# Editing a minibinder against an archaeal DUF86 protein

The target is a DUF86 domain-containing protein from Archaea, and the sequence used may be one domain of it.

Target: MKLLENILRFENHFKNAKKLNKKDISDYLVYNTLAMECFQTVNAIIEIGEYIVTKKRLGFPSTYREIFELLHQNQMMAEEVFNATKRLIFLS

Starting binder: MRRRRRRRRRRRRSRAVRRFLRIVATIAAAFSDFIDDERLRQKLIDLAFILFFVVFVEEEEEEE

Predicted structure:
């Protein structure tokens, strides 16, 4: 279902990123493709986060940042993990 | 030729990718606690563990 689809998307993009990371990432084309797969991995994990927010009825986030804020406010995400999500959104 | 600059760029990009993947693995592991379906929870746990392992193995290879 929706959760399964996003876990499989996460797995697929992660596996693609793993393969690309073994290539010569100093090559511009290889690096750009790797960056795209990493970005898609982030999108999949964010959508899993949105599933959790919806399933647990934590609110109606309008941004990706609000998804992680709701999880943190409801004690479902440790402070260290929440701070890491800020770097993830910035890097993507 | 200019292989030293290419090698430095490769190392910088590899460090960035590993840091990024470590953060993703951390989030995936945290999210698994809130998935009720046991099979899907275990699959996400397994993926998070694989991500941590991949980051560790690649870091060792570059340092050698």
């Amino acid at each position: 279902m929706k959760l399964l689809e996003n876990i499989l998307r996460f797995e697929n993009h992660f596996k693609n990123a793993k393969k690309l990371n073994k290539k010569d990432i100093s090559d511009y084309l290889v690096y750009n493709t790797l960056a795209m797969e990493c970005f898609q991995t982030v999108n999949a994990i964010i959508e899993i986060g949105e599933y959790i927010v919806t399933k647990k009825r934590l609110g109606f986030p309008s941004t990706y940042r609000e998804i992680f804020e709701l999880l943190h406010q409801n004690q479902m995400m440790a402070e260290e993990v929440f701070n890491a999500t800020k770097r993830l959104i910035f890097l993507s | 030729m200019r292989r030293r600059r290419r090698r430095r760029r490769r190392r910088r990009r590899s460090r960035a990718v590993r840091r990024f993947l470590r953060i993703v693995a951390t989030i995936a592991a945290a999210f698994s606690d809130f998935i009720d379906d046991e099979r899907l929870r275990q699959k996400l746990i397994d993926l998070a563990f694989i991500l941590f392992f991949v980051v560790f193995v690649e870091e060792e290879e570059e340092e050698e």

The site is a largely helical, hydrophobic surface that includes target Phe10, Phe14, Ile45, Ile52 and Leu88, bordered by charged side chains and a loop at Asp24 to Asp27. The 64-residue binder meets it with two helices joined by a loop. All structures and effects described here are computational predictions, judged at the binding interface, and none has been measured. Each variant is compared with its parent, the best design up to that point, and edits always refer to the binder.

1. A28Q is predicted to weaken binding. Ala28, on the first helix, rests against target Phe10. The variant cannot be placed reliably, but a longer, polar side chain probably fits poorly beside that ring. Alanine stays.

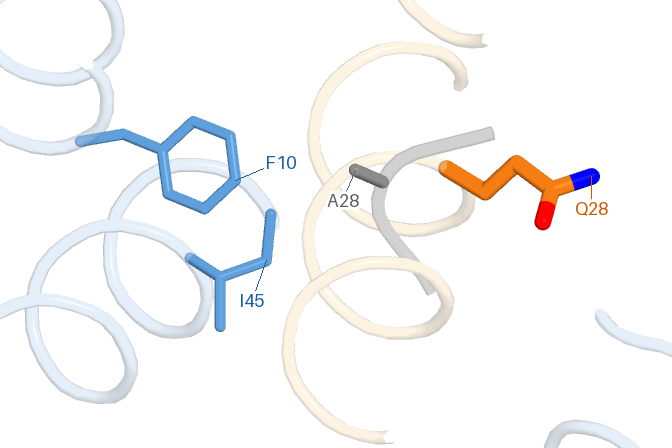
A28Q overlaid on the parent's pose near target Phe10 and Ile45, with the old side chain gray, the new one orange and target residues blue. Throughout, dashed lines are the polar contacts of just the one model drawn; the description keeps to bonds found in a majority of the models.

2. L40M is predicted to be harmful, and is dropped. Leu40, on the second helix, nestles against target Leu3, Leu4 and Ile7. Methionine's position is uncertain; though also hydrophobic, it may fill this patch less well than branched leucine.

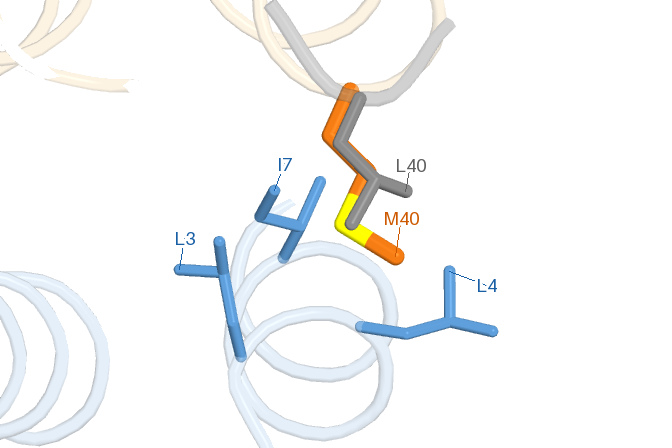
L40M beside target Leu3, Leu4 and Ile7.

3. With R13K, predicted binding weakens. Arg13 hydrogen-bonds to the backbone of target Ile25 and Ser26 and lies against Ile25 and Tyr31. No dependable pose emerges for lysine, which keeps the charge but lacks arginine's reach and multiple hydrogen-bond donors. Arginine is retained.

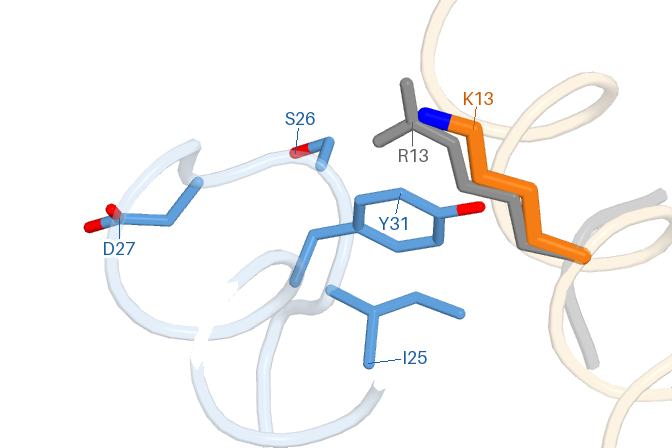
R13K beside target Ile25, Ser26, Asp27 and Tyr31.

4. I23R + F31L + F34L is predicted to weaken binding greatly, and is discarded. In the parent's first helix, Ile23 touches target Ala84 and Leu88, Phe31 sits in a hydrophobic pocket around Ile48, and Phe34 meets Ile52 and Met76. The new arrangement is unresolved, and this variant alone cannot single out a culprit.

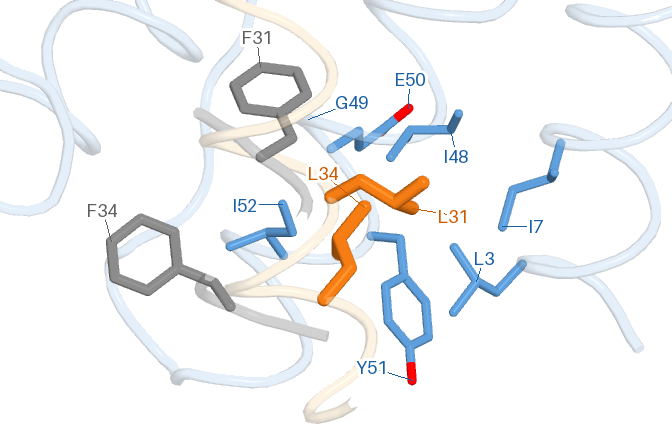
F31L and F34L overlaid on the parent's pose near target Ile48, Gly49 and Ile52.

5. I27R is predicted to be very harmful. Ile27 lies against target Ile45 and Thr85 in the middle of the interface. The variant has no trustworthy pose, plausibly because burying a charge here is costly. The parent stands.

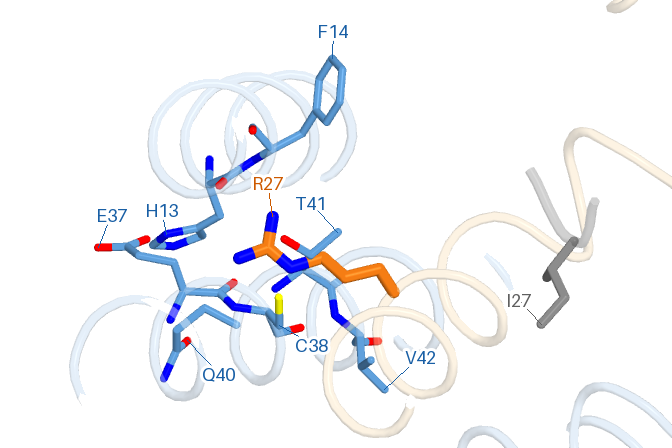
I27R overlaid on the parent's pose, with target Cys38, Thr41 and Val42.

6. F31L alone is predicted to strengthen binding. Phe31 touches target Ile45, Ile48, Gly49, Ile52, Phe68, Leu71 and Met77, whereas leucine keeps only Ile48, Gly49 and Ile52. Binder Asp36 also gains a salt bridge to target Lys55. The smaller side chain may let the helix settle more comfortably, so touching more residues need not mean fitting better. This variant becomes the parent.

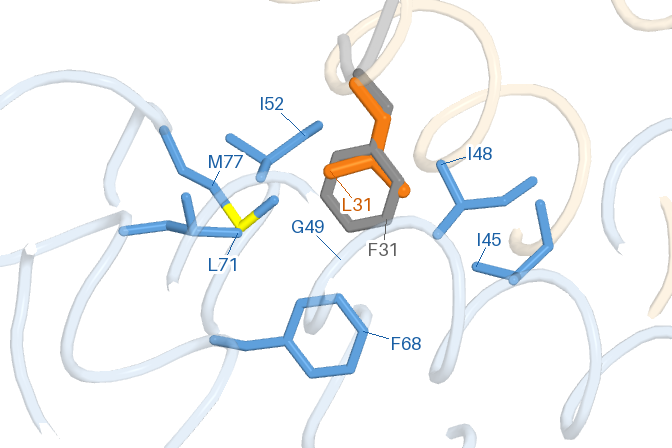
F31L among target Ile45, Ile48, Gly49, Ile52 and Phe68.

7. I23R alone is predicted to weaken binding sharply, and is rejected. It replaces a hydrophobic partner for target Ala84 and Leu88 with a charge, close to target Arg87. The pose is uncertain, so repulsion is only a possibility, but this edit could account for the result of variant 4.

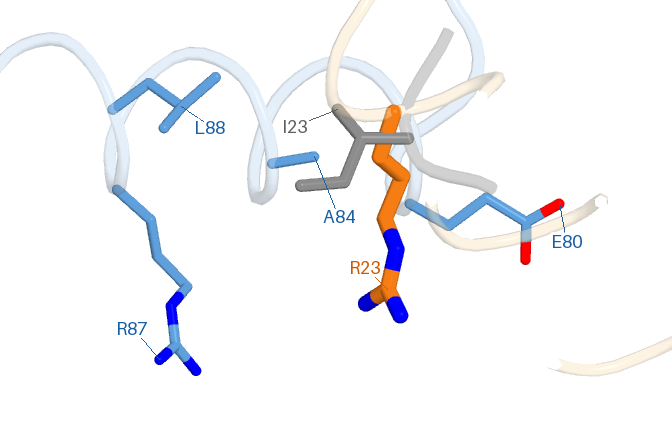
I23R near target Glu80, Ala84, Arg87 and Leu88.

8. For V17L + L40K + L51I, the prediction is much weaker binding. In the parent, Val17 touches target Leu34, Leu40 covers Leu3, Leu4 and Ile7, and Leu51 meets Phe14. Lysine on a hydrophobic patch is the chemical suspect, though the edits are not separated and the complex cannot be modelled reliably. The combination is dropped.

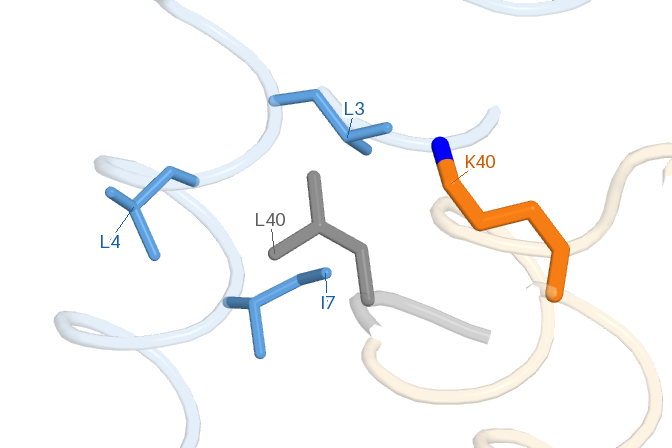
L40K overlaid on the parent's pose beside target Leu3, Leu4 and Ile7.

9. V24A is predicted to be helpful, and is kept. Val24, on the first helix, contacts target Phe10 and Leu88; alanine only grazes Ile45. Binder Leu47 now reaches target Phe14 and binder Leu51 reaches Phe10, while binder Thr26 and Glu58 lose hold of target Val81 and Asn21, respectively. Removing bulk may let the second helix close on the aromatic rings.

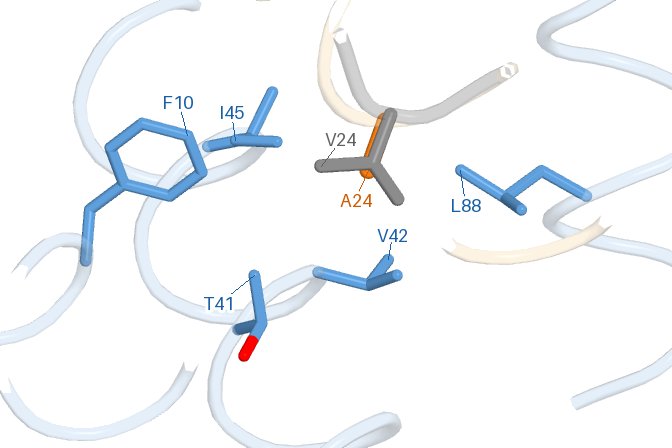
V24A among target Phe10, Val42, Ile45 and Leu88.

10. L51I is predicted to strengthen binding, giving a new parent. Both side chains touch target Phe10 and Phe14, so the benefit may lie in small shifts nearby. The Thr26 and Glu58 contacts return and binder Val54 gains target Phe14, although binder Leu47 leaves Phe14 and binder Leu21 leaves target Cys38.

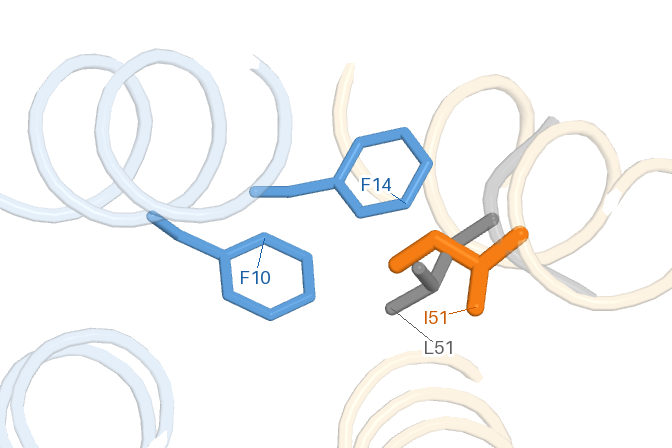
L51I against target Phe10 and Phe14.

11. I23R, applied to this parent, is again predicted to be very harmful, and isoleucine stays. The variant once more lacks a credible pose. The intervening edits evidently do not make room for arginine beside target Ala84 and Leu88.

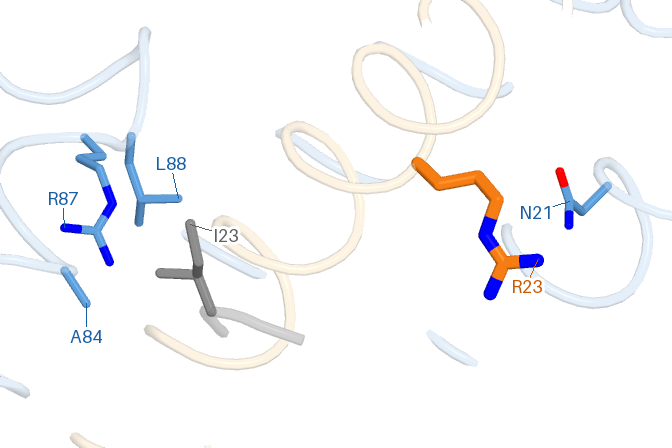
I23R overlaid on the parent's pose near target Ala84, Arg87 and Leu88.

12. V17L is predicted to weaken binding, and is not kept. Leucine holds valine's contact with target Leu34 and adds Tyr31. Meanwhile binder Arg13 stops resting on target Ile25, and binder Arg10 takes its place. The extra bulk may disturb Arg13, one helical turn away.

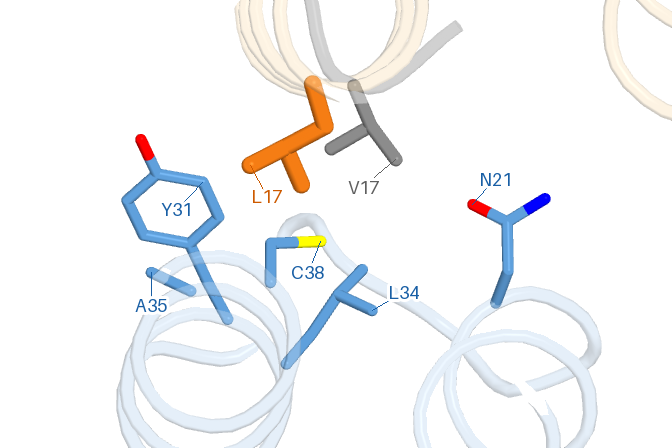
V17L near target Tyr31, Leu34 and Cys38.

13. R13T is predicted to weaken binding considerably. Threonine still touches target Ile25 and Tyr31 but loses the backbone hydrogen bonds to Ile25 and Ser26, probably because it is too short. The binder's Asp36 salt bridge and Glu58 hydrogen bond also disappear, and new contacts from its Arg10 and Val17 do not compensate. The parent is unchanged.

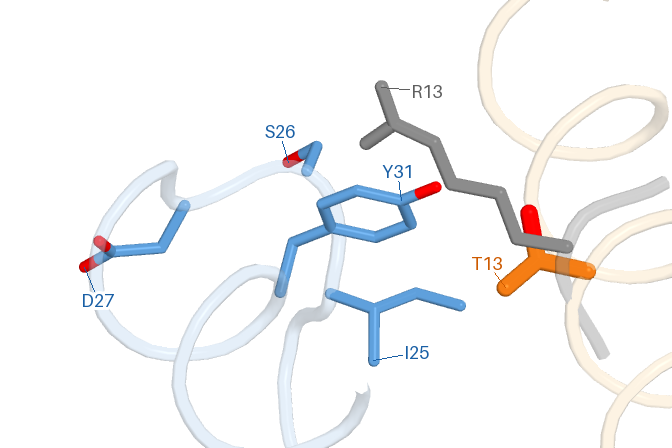
R13T beside target Ile25, Ser26, Asp27 and Tyr31.

14. D36F is predicted to do substantial harm, and is discarded. Asp36, in the binder's loop, pairs with target Lys55, which phenylalanine cannot do. With no reliable pose, the likely explanation is the lost salt bridge, perhaps along with a disturbed loop.

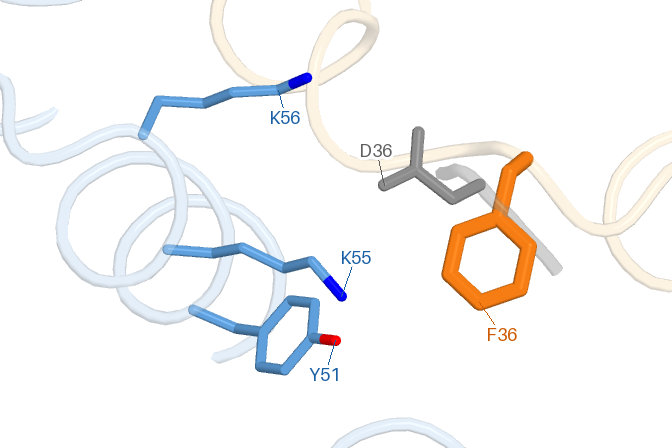
D36F overlaid on the parent's pose near target Tyr51, Lys55 and Lys56.

15. Predicted binding weakens with R13Y. Tyrosine touches target Ile25, Tyr31 and Leu34 and hydrogen-bonds to the Tyr31 backbone, but gives up arginine's bonds to the loop. Binder Glu58 again loses target Asn21. Taken with lysine and threonine, this suggests that neither charge nor packing replaces arginine's hydrogen-bond geometry. Arg13 remains.

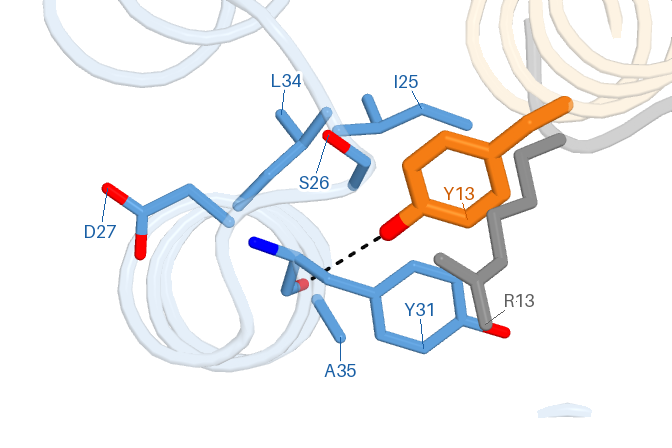
R13Y near target Ile25, Ser26, Tyr31 and Leu34.

16. I51T is predicted to be harmful, so isoleucine is retained. Threonine keeps target Phe14 but loses Phe10, while binder Arg10 and Leu21 gain contacts elsewhere. It is branched like isoleucine, but probably too small and polar to cover both rings.

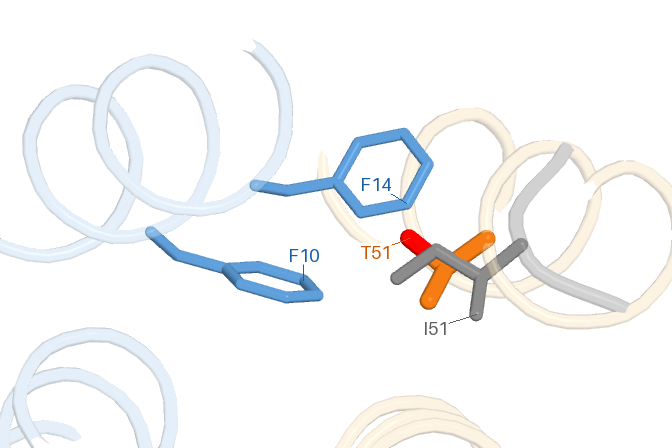
I51T against target Phe10 and Phe14.

17. I23L is predicted to weaken binding markedly, and is rejected. Leucine touches the same target residues, Ala84 and Leu88, and the contact with target Val81 merely passes from binder Thr26 to Ala30. These contacts do not explain so large a loss. Since arginine is also disfavored, isoleucine's particular shape may matter.

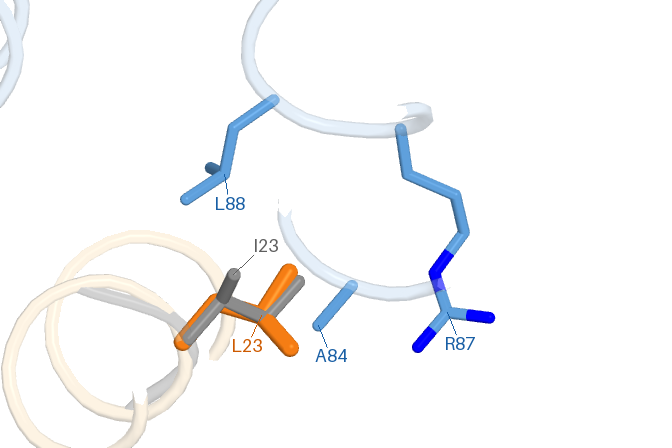
I23L beside target Ala84, Arg87 and Leu88.

18. F20Y + F34L + E58Q is predicted to strengthen binding, and is adopted. On the first helix, Tyr20 keeps phenylalanine's contacts with target Cys38, Val42 and Leu88 and adds Ile89 and Leu91, while Leu34 still meets Ile52 and Met76. On the second, Gln58 preserves the hydrogen bond to target Asn21. Binder Leu21, Ile23 and Ala30 also gain target Cys38, Arg87 and Val81, respectively. Tyrosine's wider reach may contribute, but no single edit can be credited.

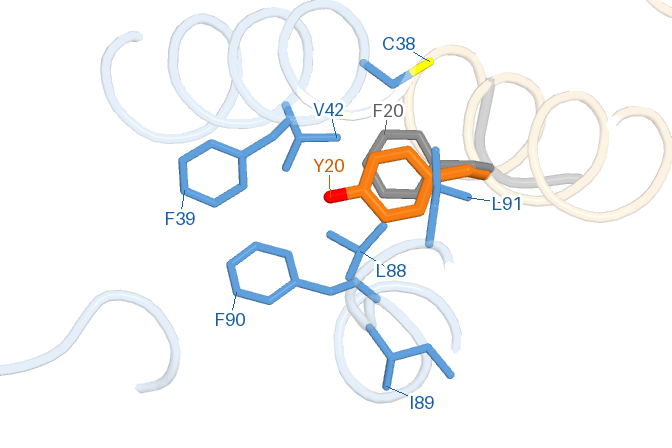
F20Y among target Cys38, Val42, Leu88, Ile89 and Leu91.

The best design is variant 18, carrying F20Y + V24A + F31L + F34L + L51I + E58Q. Its interface is confidently modelled, and it is predicted to bind far more strongly than the starting design.

Final binder: MRRRRRRRRRRRRSRAVRRYLRIAATIAAALSDLIDDERLRQKLIDLAFIIFFVVFVQEEEEEE

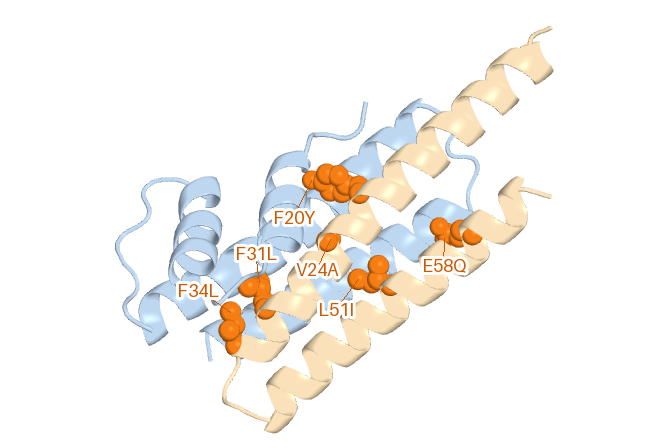
The final complex, with the target pale blue, the binder pale orange and side chains that differ from the start as orange spheres.

## What this target wants from a binder

The predictions favor a hydrophobic face with carefully sized side chains. On the binder's first helix, that means isoleucine at 23 against target Ala84 and Leu88, isoleucine at 27 near Thr85, alanine at 24 and 28, valine at 17, and leucine at 31 against Ile48, Gly49 and Ile52. On the second, Leu40 covers target Leu3, Leu4 and Ile7, and Ile51 spans Phe10 and Phe14. Binder Tyr20, Leu34 and Gln58 are favored as a set.

At the edges, the predictions favor specific polar partners: binder Arg13 for the backbone of target Ile25 and Ser26, and binder Asp36 for target Lys55. They argue against charged or polar residues in the hydrophobic face, extra bulk at 17, 24, 28 or 31, and assuming that similar side chains are interchangeable. Even I23L, L40M and R13K are predicted to weaken binding.